Interviewer: The target is the flagellar protein FlgN from Chromatiaceae, or possibly one domain of it: MGRLEQFADSLSRSVTLIHQLEESMLEELRAIESRAPDQLQTIVAEKLALVDQLEQETARQKQWVELEGRSFTPEGIDAFIAALDPSEALRGPWTKLRAGIERCDKLNKKNARLVEREQKRVAMSLRILKGEDNASSTYDLKGRPQTGRIQGRTISQA

The starting binder is a nanobody, numbered sequentially along its chain: QVQLVESGGGLVQPGGSLRLSCAASGSTSSIRLMGWYRQAPGEQRESVASMNTSGSTYYADSVKGRFTISRDNAKNTVALQMNSLKPEDTAVYYCHALERENGQRREYWGQGTQVTVSS

Folding the sequences together gives this model.
């Protein structure tokens, strides 16, 4: 299989994977809003598996683009396609992948903020139940680390 | 339709080992992830280990280095090798499969198998 054909296949798989990741992140949003912890656990497991597969495809794509002397950037990939695919058949799939990455990035940030907000609400309620006052909170606010976030991973760029 | 059948649970002394197995049957071509979850009495079910279709694995921190998820030679079978078992590992262990077909997400759960670690 030629290098261009292998790149095209990898790009096609990335498009499929990014759409599946978007679906998973939309389901994650719903699970956060409905406070469904059992569903959330399995959705997070799926997201991590999809990200792993995307990273594998991205690493292959990066290697092929760099072997042709191009940077693995939107501009470098545009040049790679222009140089090696005279029909420009990969332009559509490439555009779809970039758009999907952008949508997933926005969803990931939204979902992370919602989880962080819920954790802060719970932390404040626990402080009230323990009887902590504002003077103690001043030091806690300055030095208290954020409790664990469910997701903060950045999606690899293709 | 996917059915999951677990086996291999039982009673073992601390420090001992067990191997759980889960066989998936039915229309299994759309499964994207298989894994193991556990639930102790009075607790929420928690993730233990999972494996995607590319063979990448994920483990809960509490079991890293002690448990290994793998595929058996029979396709659509995942196993969990549990070593250095502790009383805290006592739980019902459930096999889980996640499929996606035409954008639709489905989850399947096995019946559960009891693992008891007691001196």
């Amino acid at each position: 299989m030629g290098r261009l054909e292998q790149f095209a296949d990898s790009l096609s798989r990335s498009v499929t994977l990014i759409h599946q990741l978007e679906e998973s992140m939309l389901e994650e949003l719903r699970a956060i809003e409905s406070r469904a912890p059992d569903q959330l656990q399995t959705i997070v497991a799926e997201k991590l598996a999809l990200v792993d597969q995307l990273e594998q495809e991205t690493a292959r794509q990066k290697q092929w683009v760099e072997l042709e002397g191009r940077s693995f950037t939107p501009e470098g990939i545009d040049a790679f396609i222009a140089a090696l695919d005279p029909s420009e058949a990969l332009r559509g799939p490439w555009t779809k992948l970039r758009a999907g990455i952008e949508r997933c990035d926005k969803l990931n940030k939204k979902n992370a903020r919602l989880v962080e907000r819920e954790q802060k609400r719970v932390a404040m309620s626990l402080r009230i139940l323990k009887g902590e006052d504002n003077a103690s909170s001043t030091y806690d606010l300055k030095g208290r680390p954020q409790t664990g976030r469910i997701q903060g991973r950045t999606i690899s760029q293709a | 339709q996917v059915q999951l059948v677990e086996s291999g649970g039982g009673l073992v002394q601390p420090g001992g080992s067990l191997r759980l197995s889960c066989a998936a049957s039915g229309s299994t071509s759309s499964i994207r992830l298989m894994g193991w979850y556990r639930q102790a009495p009075g607790e929420q079910r928690e993730s233990v280990a999972s494996m995607n279709t590319s063979g990448s694995t994920y483990y809960a921190d509490s079991v890293k280095g002690r448990f290994t998820i793998s595929r058996d030679n029979a396709k659509n079978t995942v196993a969990l090798q549990m070593n250095s078992l502790k009383p805290e590992d006592t739980a019902v262990y459930y096999c889980h499969a996640l499929e996606r077909e035409n954008g639709q997400r489905r989850e399947y759960w096995g019946q559960g198998t009891q693992v008891t670690v007691s001196s």

What is the site like?

Designer: It is helical, with acidic residues such as Glu23, Glu27, Glu46 and Asp52, polar ones such as Gln41, Thr42 and Gln53, and nonpolar ones including Ala45, Leu48, Ala49 and Leu50. The starting nanobody has no reliable placement on it. Every structure and effect on binding here is computed rather than measured.

Interviewer: What does Ser56 to Asn do in the nanobody's CDR2?

Designer: The prediction hardly moves. Neither version docks convincingly, so there are no contacts to compare, and serine stays.

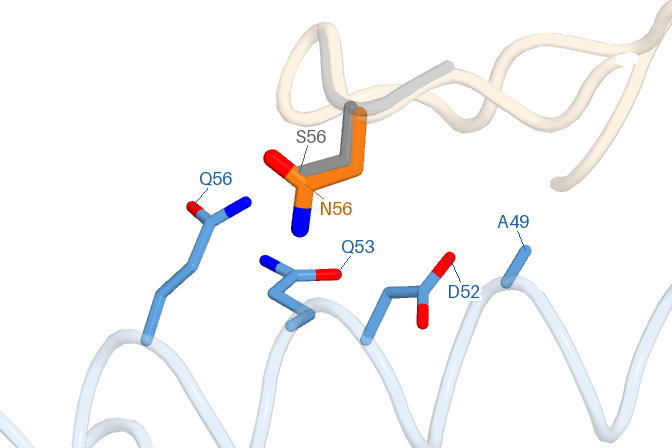
Ser56 to Asn near target Ala49, Asp52, Gln53 and Gln56, with the old side chain gray, the new one orange and target residues blue. Each close-up shows one of several predicted models, with close polar atoms joined by dashes; the discussion ignores those that don't recur across predictions.

Interviewer: And Leu98 to Lys, in CDR3?

Designer: That variant comes out behind in the prediction and is dropped. A charge replaces a hydrophobic side chain, but with both poses uncertain, contacts cannot explain the result.

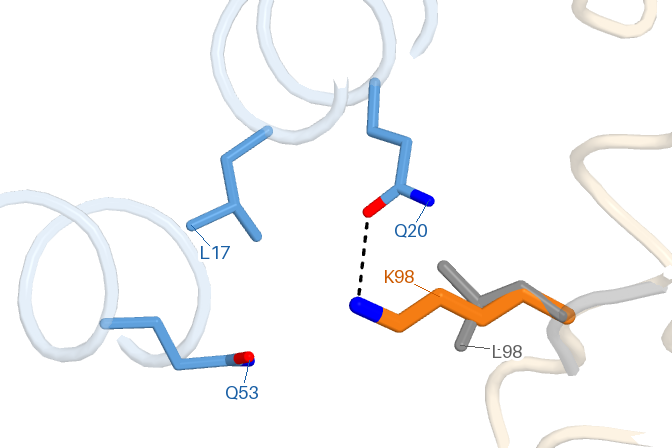
Leu98 to Lys, with target Leu17, Gln20 and Gln53.

Interviewer: What about Gly103 to Thr, also in CDR3?

Designer: The modelled interaction gets stronger, making this the best design so far. A credible pose appears, with the threonine resting against target Glu23. Threonine adds surface and is less flexible than glycine, so it may also steady the loop.

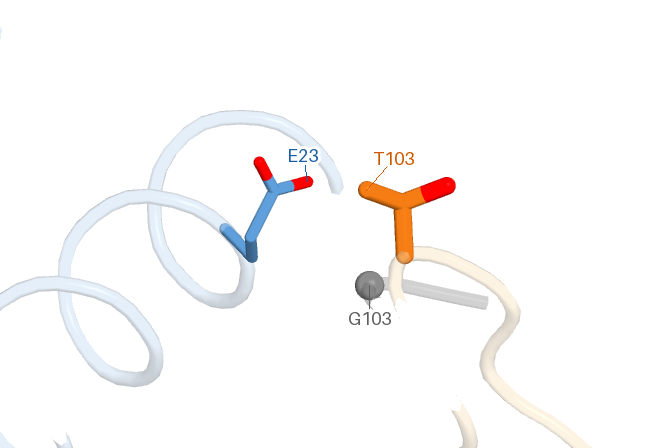
Gly103 to Thr beside target Glu23.

Interviewer: On that design, how does Ser56 to Gly fare?

Designer: It is expected to enhance affinity greatly, and it is kept. Serine's hydrogen bond to target Asp52 gives way to one from the glycine backbone to target Gln53. The wider interface rearranges: binder Arg32 forms a salt bridge with target Glu23, while binder Leu33 and Ser47 settle against target Glu46 and Gln41. Binder Thr53, Arg100 and Arg105 each lose a contact. Removing the side chain probably lets CDR2 sit differently against the helix.

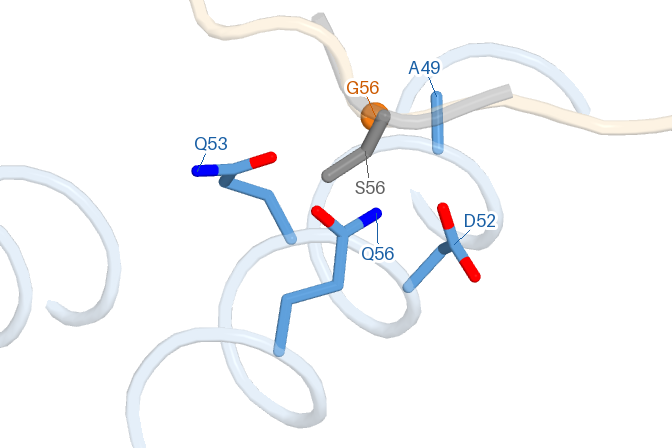
Ser56 to Gly, with target Ala49, Asp52, Gln53 and Gln56.

Interviewer: What happens with Tyr58 to Pro, in CDR2?

Designer: The modelled interaction weakens, so tyrosine stays. Its ring lies on target Ala45 and Leu48, whereas proline meets Leu48 and Ala49. Binder Ser47 also loses hold of target Gln41, and binder Arg100 stops packing against target Glu46. Proline's constrained backbone, which lacks an amide hydrogen, may distort this stretch.

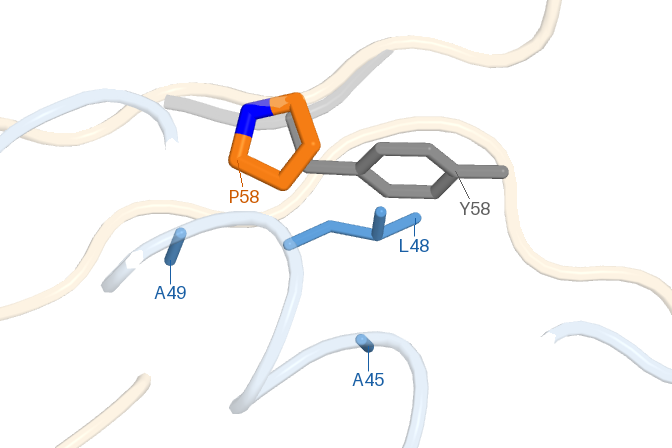
Tyr58 to Pro, with target Ala45, Leu48 and Ala49.

Interviewer: And Arg100 to Lys, in CDR3?

Designer: This comes out ahead in the prediction and becomes the best design so far. Arginine forms salt bridges with target Glu27 and Glu46; lysine keeps both and adds Glu23. Binder Arg105 also gains bridges to Glu27 and Glu46. Lysine's compact charged tip seems to fit among the glutamates while leaving room for its neighbour.

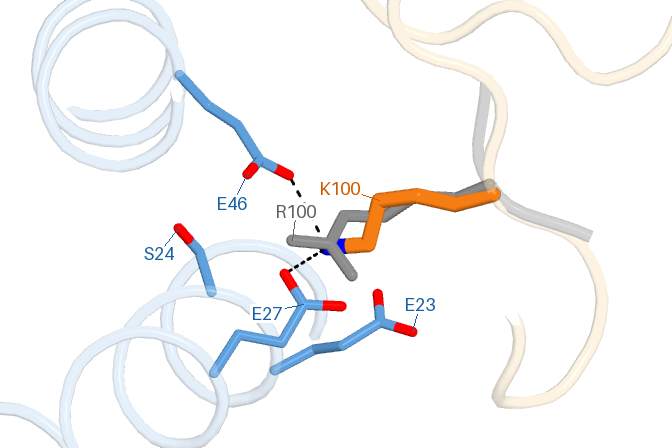
Arg100 to Lys, with target Glu23, Ser24, Glu27 and Glu46.

Interviewer: What if Asn52 to Gln in CDR2 is paired with Arg105 to Glu in CDR3?

Designer: Predicted affinity falls sharply, and both changes are discarded. No dependable pose remains. In the best design so far, Asn52 hydrogen-bonds to the backbone of target Ala49, while Arg105 pairs with target Glu27 and Glu46 and contacts Thr42 and Ile43. A negative charge facing those glutamates is a plausible cause, but the longer glutamine could contribute too.

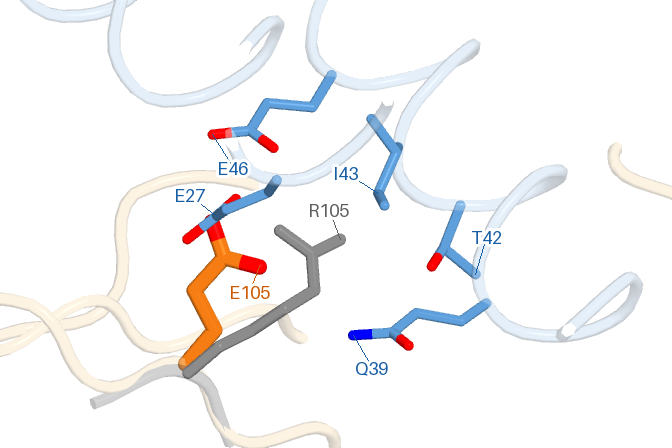
Arg105 to Glu, overlaid on the earlier pose, with target Glu27, Thr42, Ile43 and Glu46.

Interviewer: How about Ser54 to Ile with Gly56 to Ser, both in CDR2?

Designer: Together they are expected to reduce affinity, so neither is kept. Position 54 trades its contacts with target Gln53 for packing against target Leu17, while Ser56 keeps the backbone bond to Gln53 and packs against it. Despite some gains elsewhere, binder Ser47 leaves target Gln41, and binder Asn52 loses its bond to target Ala49. The added bulk may displace the loop, though neither change can be singled out.

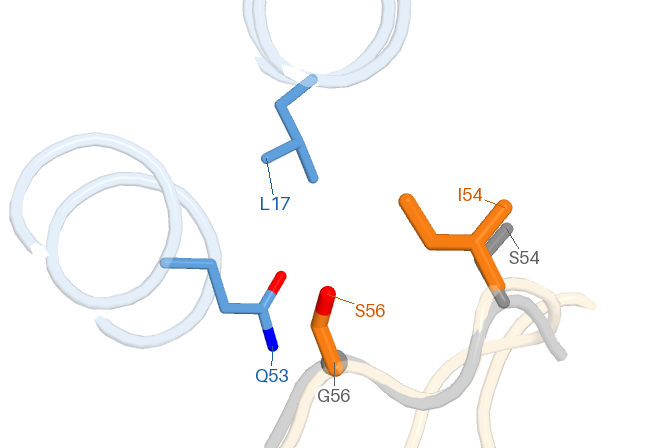
Ser54 to Ile and Gly56 to Ser, with target Leu17 and Gln53.

Interviewer: And Asn52 to Thr with Ser54 to Gly, in the same loop?

Designer: The pair comes out ahead in the prediction and is carried forward. Thr52 gives up asparagine's bond to the target Ala49 backbone, but nestles against Ala49 and Leu50 and hydrogen-bonds to Gln53. Its methyl and hydroxyl suit that mixed surface. Gly54 only grazes target Gln53, and binder Gly56 loses its bond there, but binder Gly55 gains a backbone bond to target Gln56 and binder Tyr58 reaches target Ala49. The credit belongs to the pair.

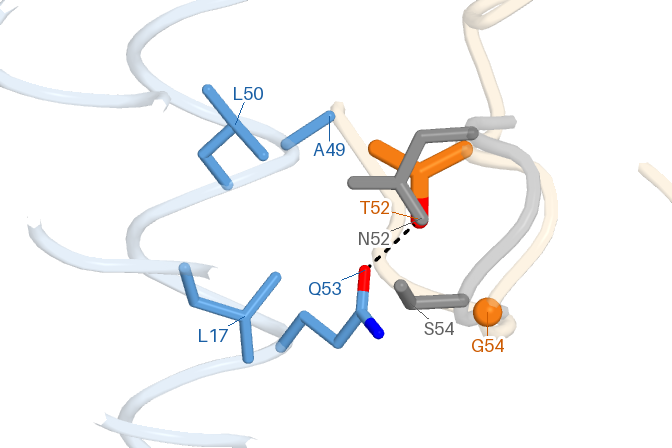
Asn52 to Thr and Ser54 to Gly, with target Ala49, Leu50 and Gln53.

Interviewer: What does Lys100 to Arg do in this setting?

Designer: The modelled interaction gets much weaker, so lysine stays. Of lysine's bridges to target Glu23, Glu27 and Glu46, arginine retains only the last, and binder Arg105 loses its own bridge to Glu46. The charge is the same, so shape apparently matters here.

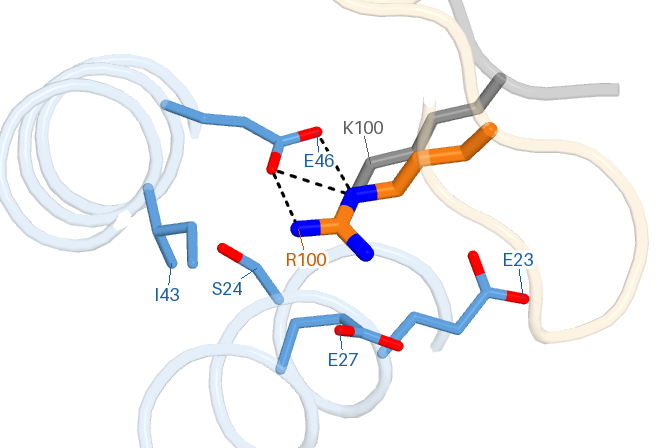
Lys100 to Arg, with target Glu23, Glu27, Ile43 and Glu46.

Interviewer: What about Tyr58 to Ala?

Designer: Predicted affinity is about level, and the change is not adopted. Alanine misses target Ala45 but still touches Leu48 and Ala49. The ring seems dispensable, which suggests that proline's drawback lies in its backbone.

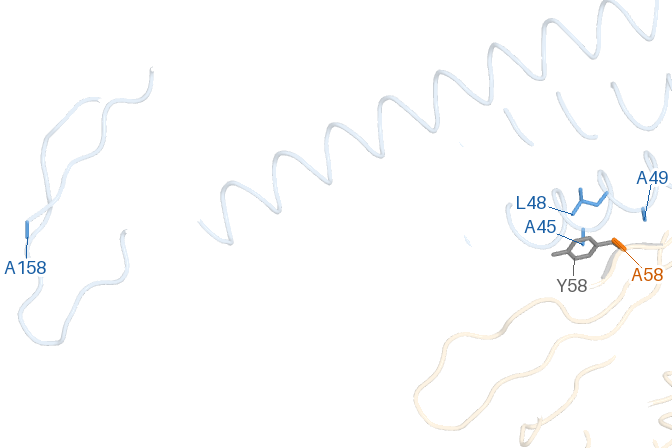
Tyr58 to Ala, with target Ala45, Leu48 and Ala49.

Interviewer: And Arg32 to Tyr with Leu33 to Ala, in CDR1?

Designer: That variant falls far behind in the prediction and is set aside. Its placement becomes uncertain. Tyrosine cannot reproduce arginine's salt bridge to target Glu23, and alanine offers less surface than leucine against target Glu46. Either loss, or both, could be responsible.

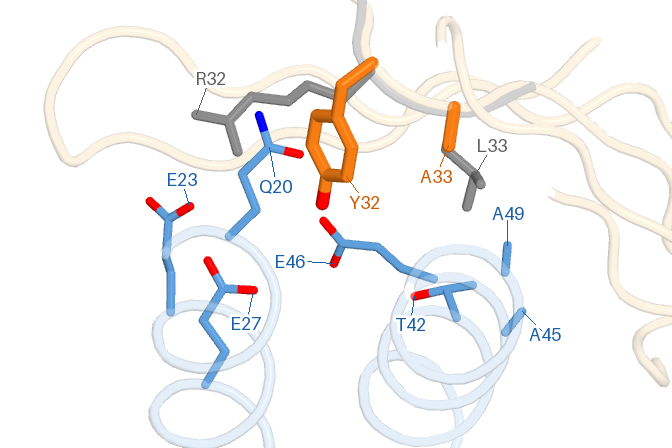
Arg32 to Tyr and Leu33 to Ala, overlaid on the earlier pose, with target Gln20, Glu23 and Glu46.

Interviewer: How does Thr57 to Glu fare, in CDR2?

Designer: It makes little difference to the prediction, so threonine stays. The side-chain hydrogen bond to target Asp52 disappears, but the backbone bond survives and may be the more important one.

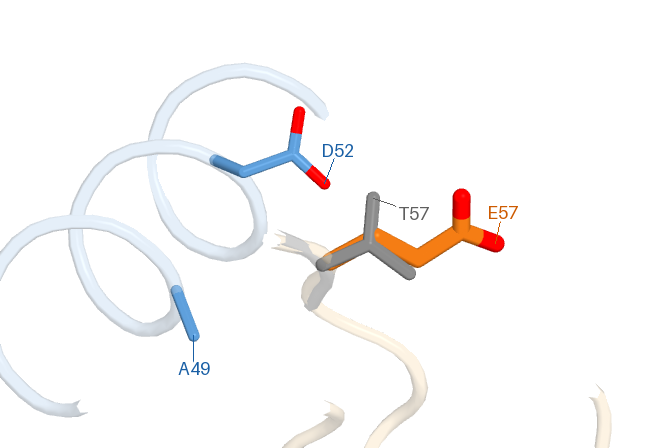
Thr57 to Glu, with target Ala49 and Asp52.

Interviewer: And Glu107 to Asn, in CDR3?

Designer: The modelled interaction is essentially unchanged, and glutamate is retained. Both residues touch and hydrogen-bond to target Thr42, so the charge appears unnecessary. Binder Arg105 gains a bond to the Thr42 backbone, while binder Arg32 slips off target Gln20.

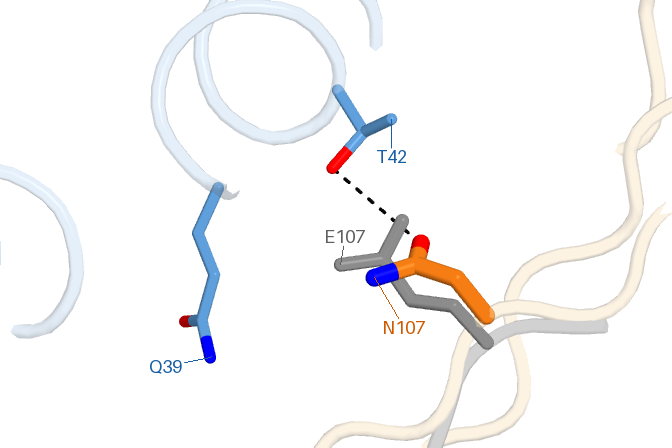
Glu107 to Asn, with target Gln39 and Thr42.

Interviewer: What about Gly56 to Leu?

Designer: It is expected to reduce affinity substantially, so glycine stays. Glycine just brushes target Ala49, Asp52, Gln53 and Gln56. Leucine packs against Gln53, and binder Arg45 and Arg105 gain contacts, but binder Ser47 and Arg32 come away from target Gln41 and Gln20. A side chain here probably forces the nanobody to shift.

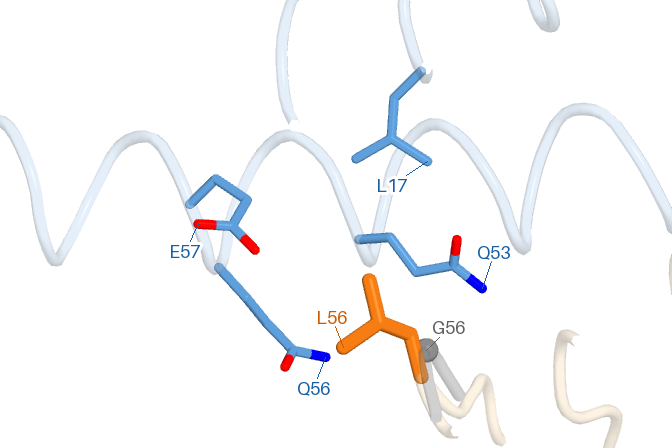
Gly56 to Leu, with target Gln53, Gln56 and Glu57.

Interviewer: Which design is best overall?

Designer: The one combining Asn52 to Thr, Ser54 to Gly, Ser56 to Gly, Arg100 to Lys and Gly103 to Thr. It has a confident modelled interface and comes out far ahead of the start in the prediction: QVQLVESGGGLVQPGGSLRLSCAASGSTSSIRLMGWYRQAPGEQRESVASMTTGGGTYYADSVKGRFTISRDNAKNTVALQMNSLKPEDTAVYYCHALEKENTQRREYWGQGTQVTVSS

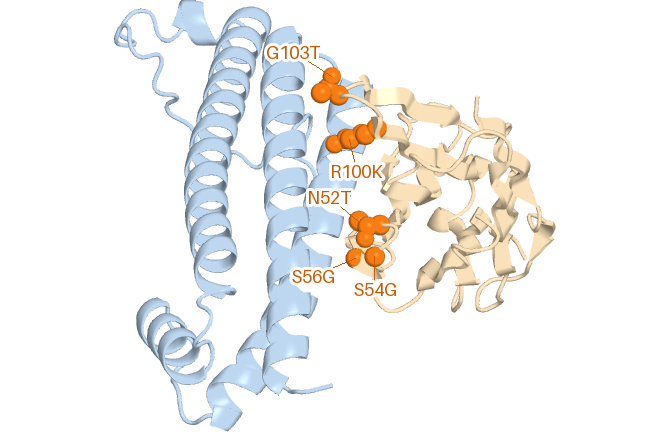
The final complex, with the target pale blue, the binder pale orange and side chains that differ from the start as orange spheres.

Interviewer: So what does this target want from a binder?

Designer: The predictions favor positive charge facing target Glu23, Glu27 and Glu46, supplied by binder Lys100, Arg32 and Arg105, with binder Leu33 and Leu98 against Glu46. They favor a compact CDR2, with Gly56, the Thr52 and Gly54 pair, and backbone bonds from positions 55 and 57 to target Gln56 and Asp52. Around target Gln41 and Thr42, the framework's Tyr37, Arg45, Ser47 and Trp109 add support. Binder position 58 tolerates alanine, 57 glutamate and 107 asparagine.

The predictions argue against bulk at binder position 56, proline at 58 and arginine at 100. Less certainly, since these changes come in pairs, they also discourage a negative charge at 105 and giving up Arg32 and Leu33 together.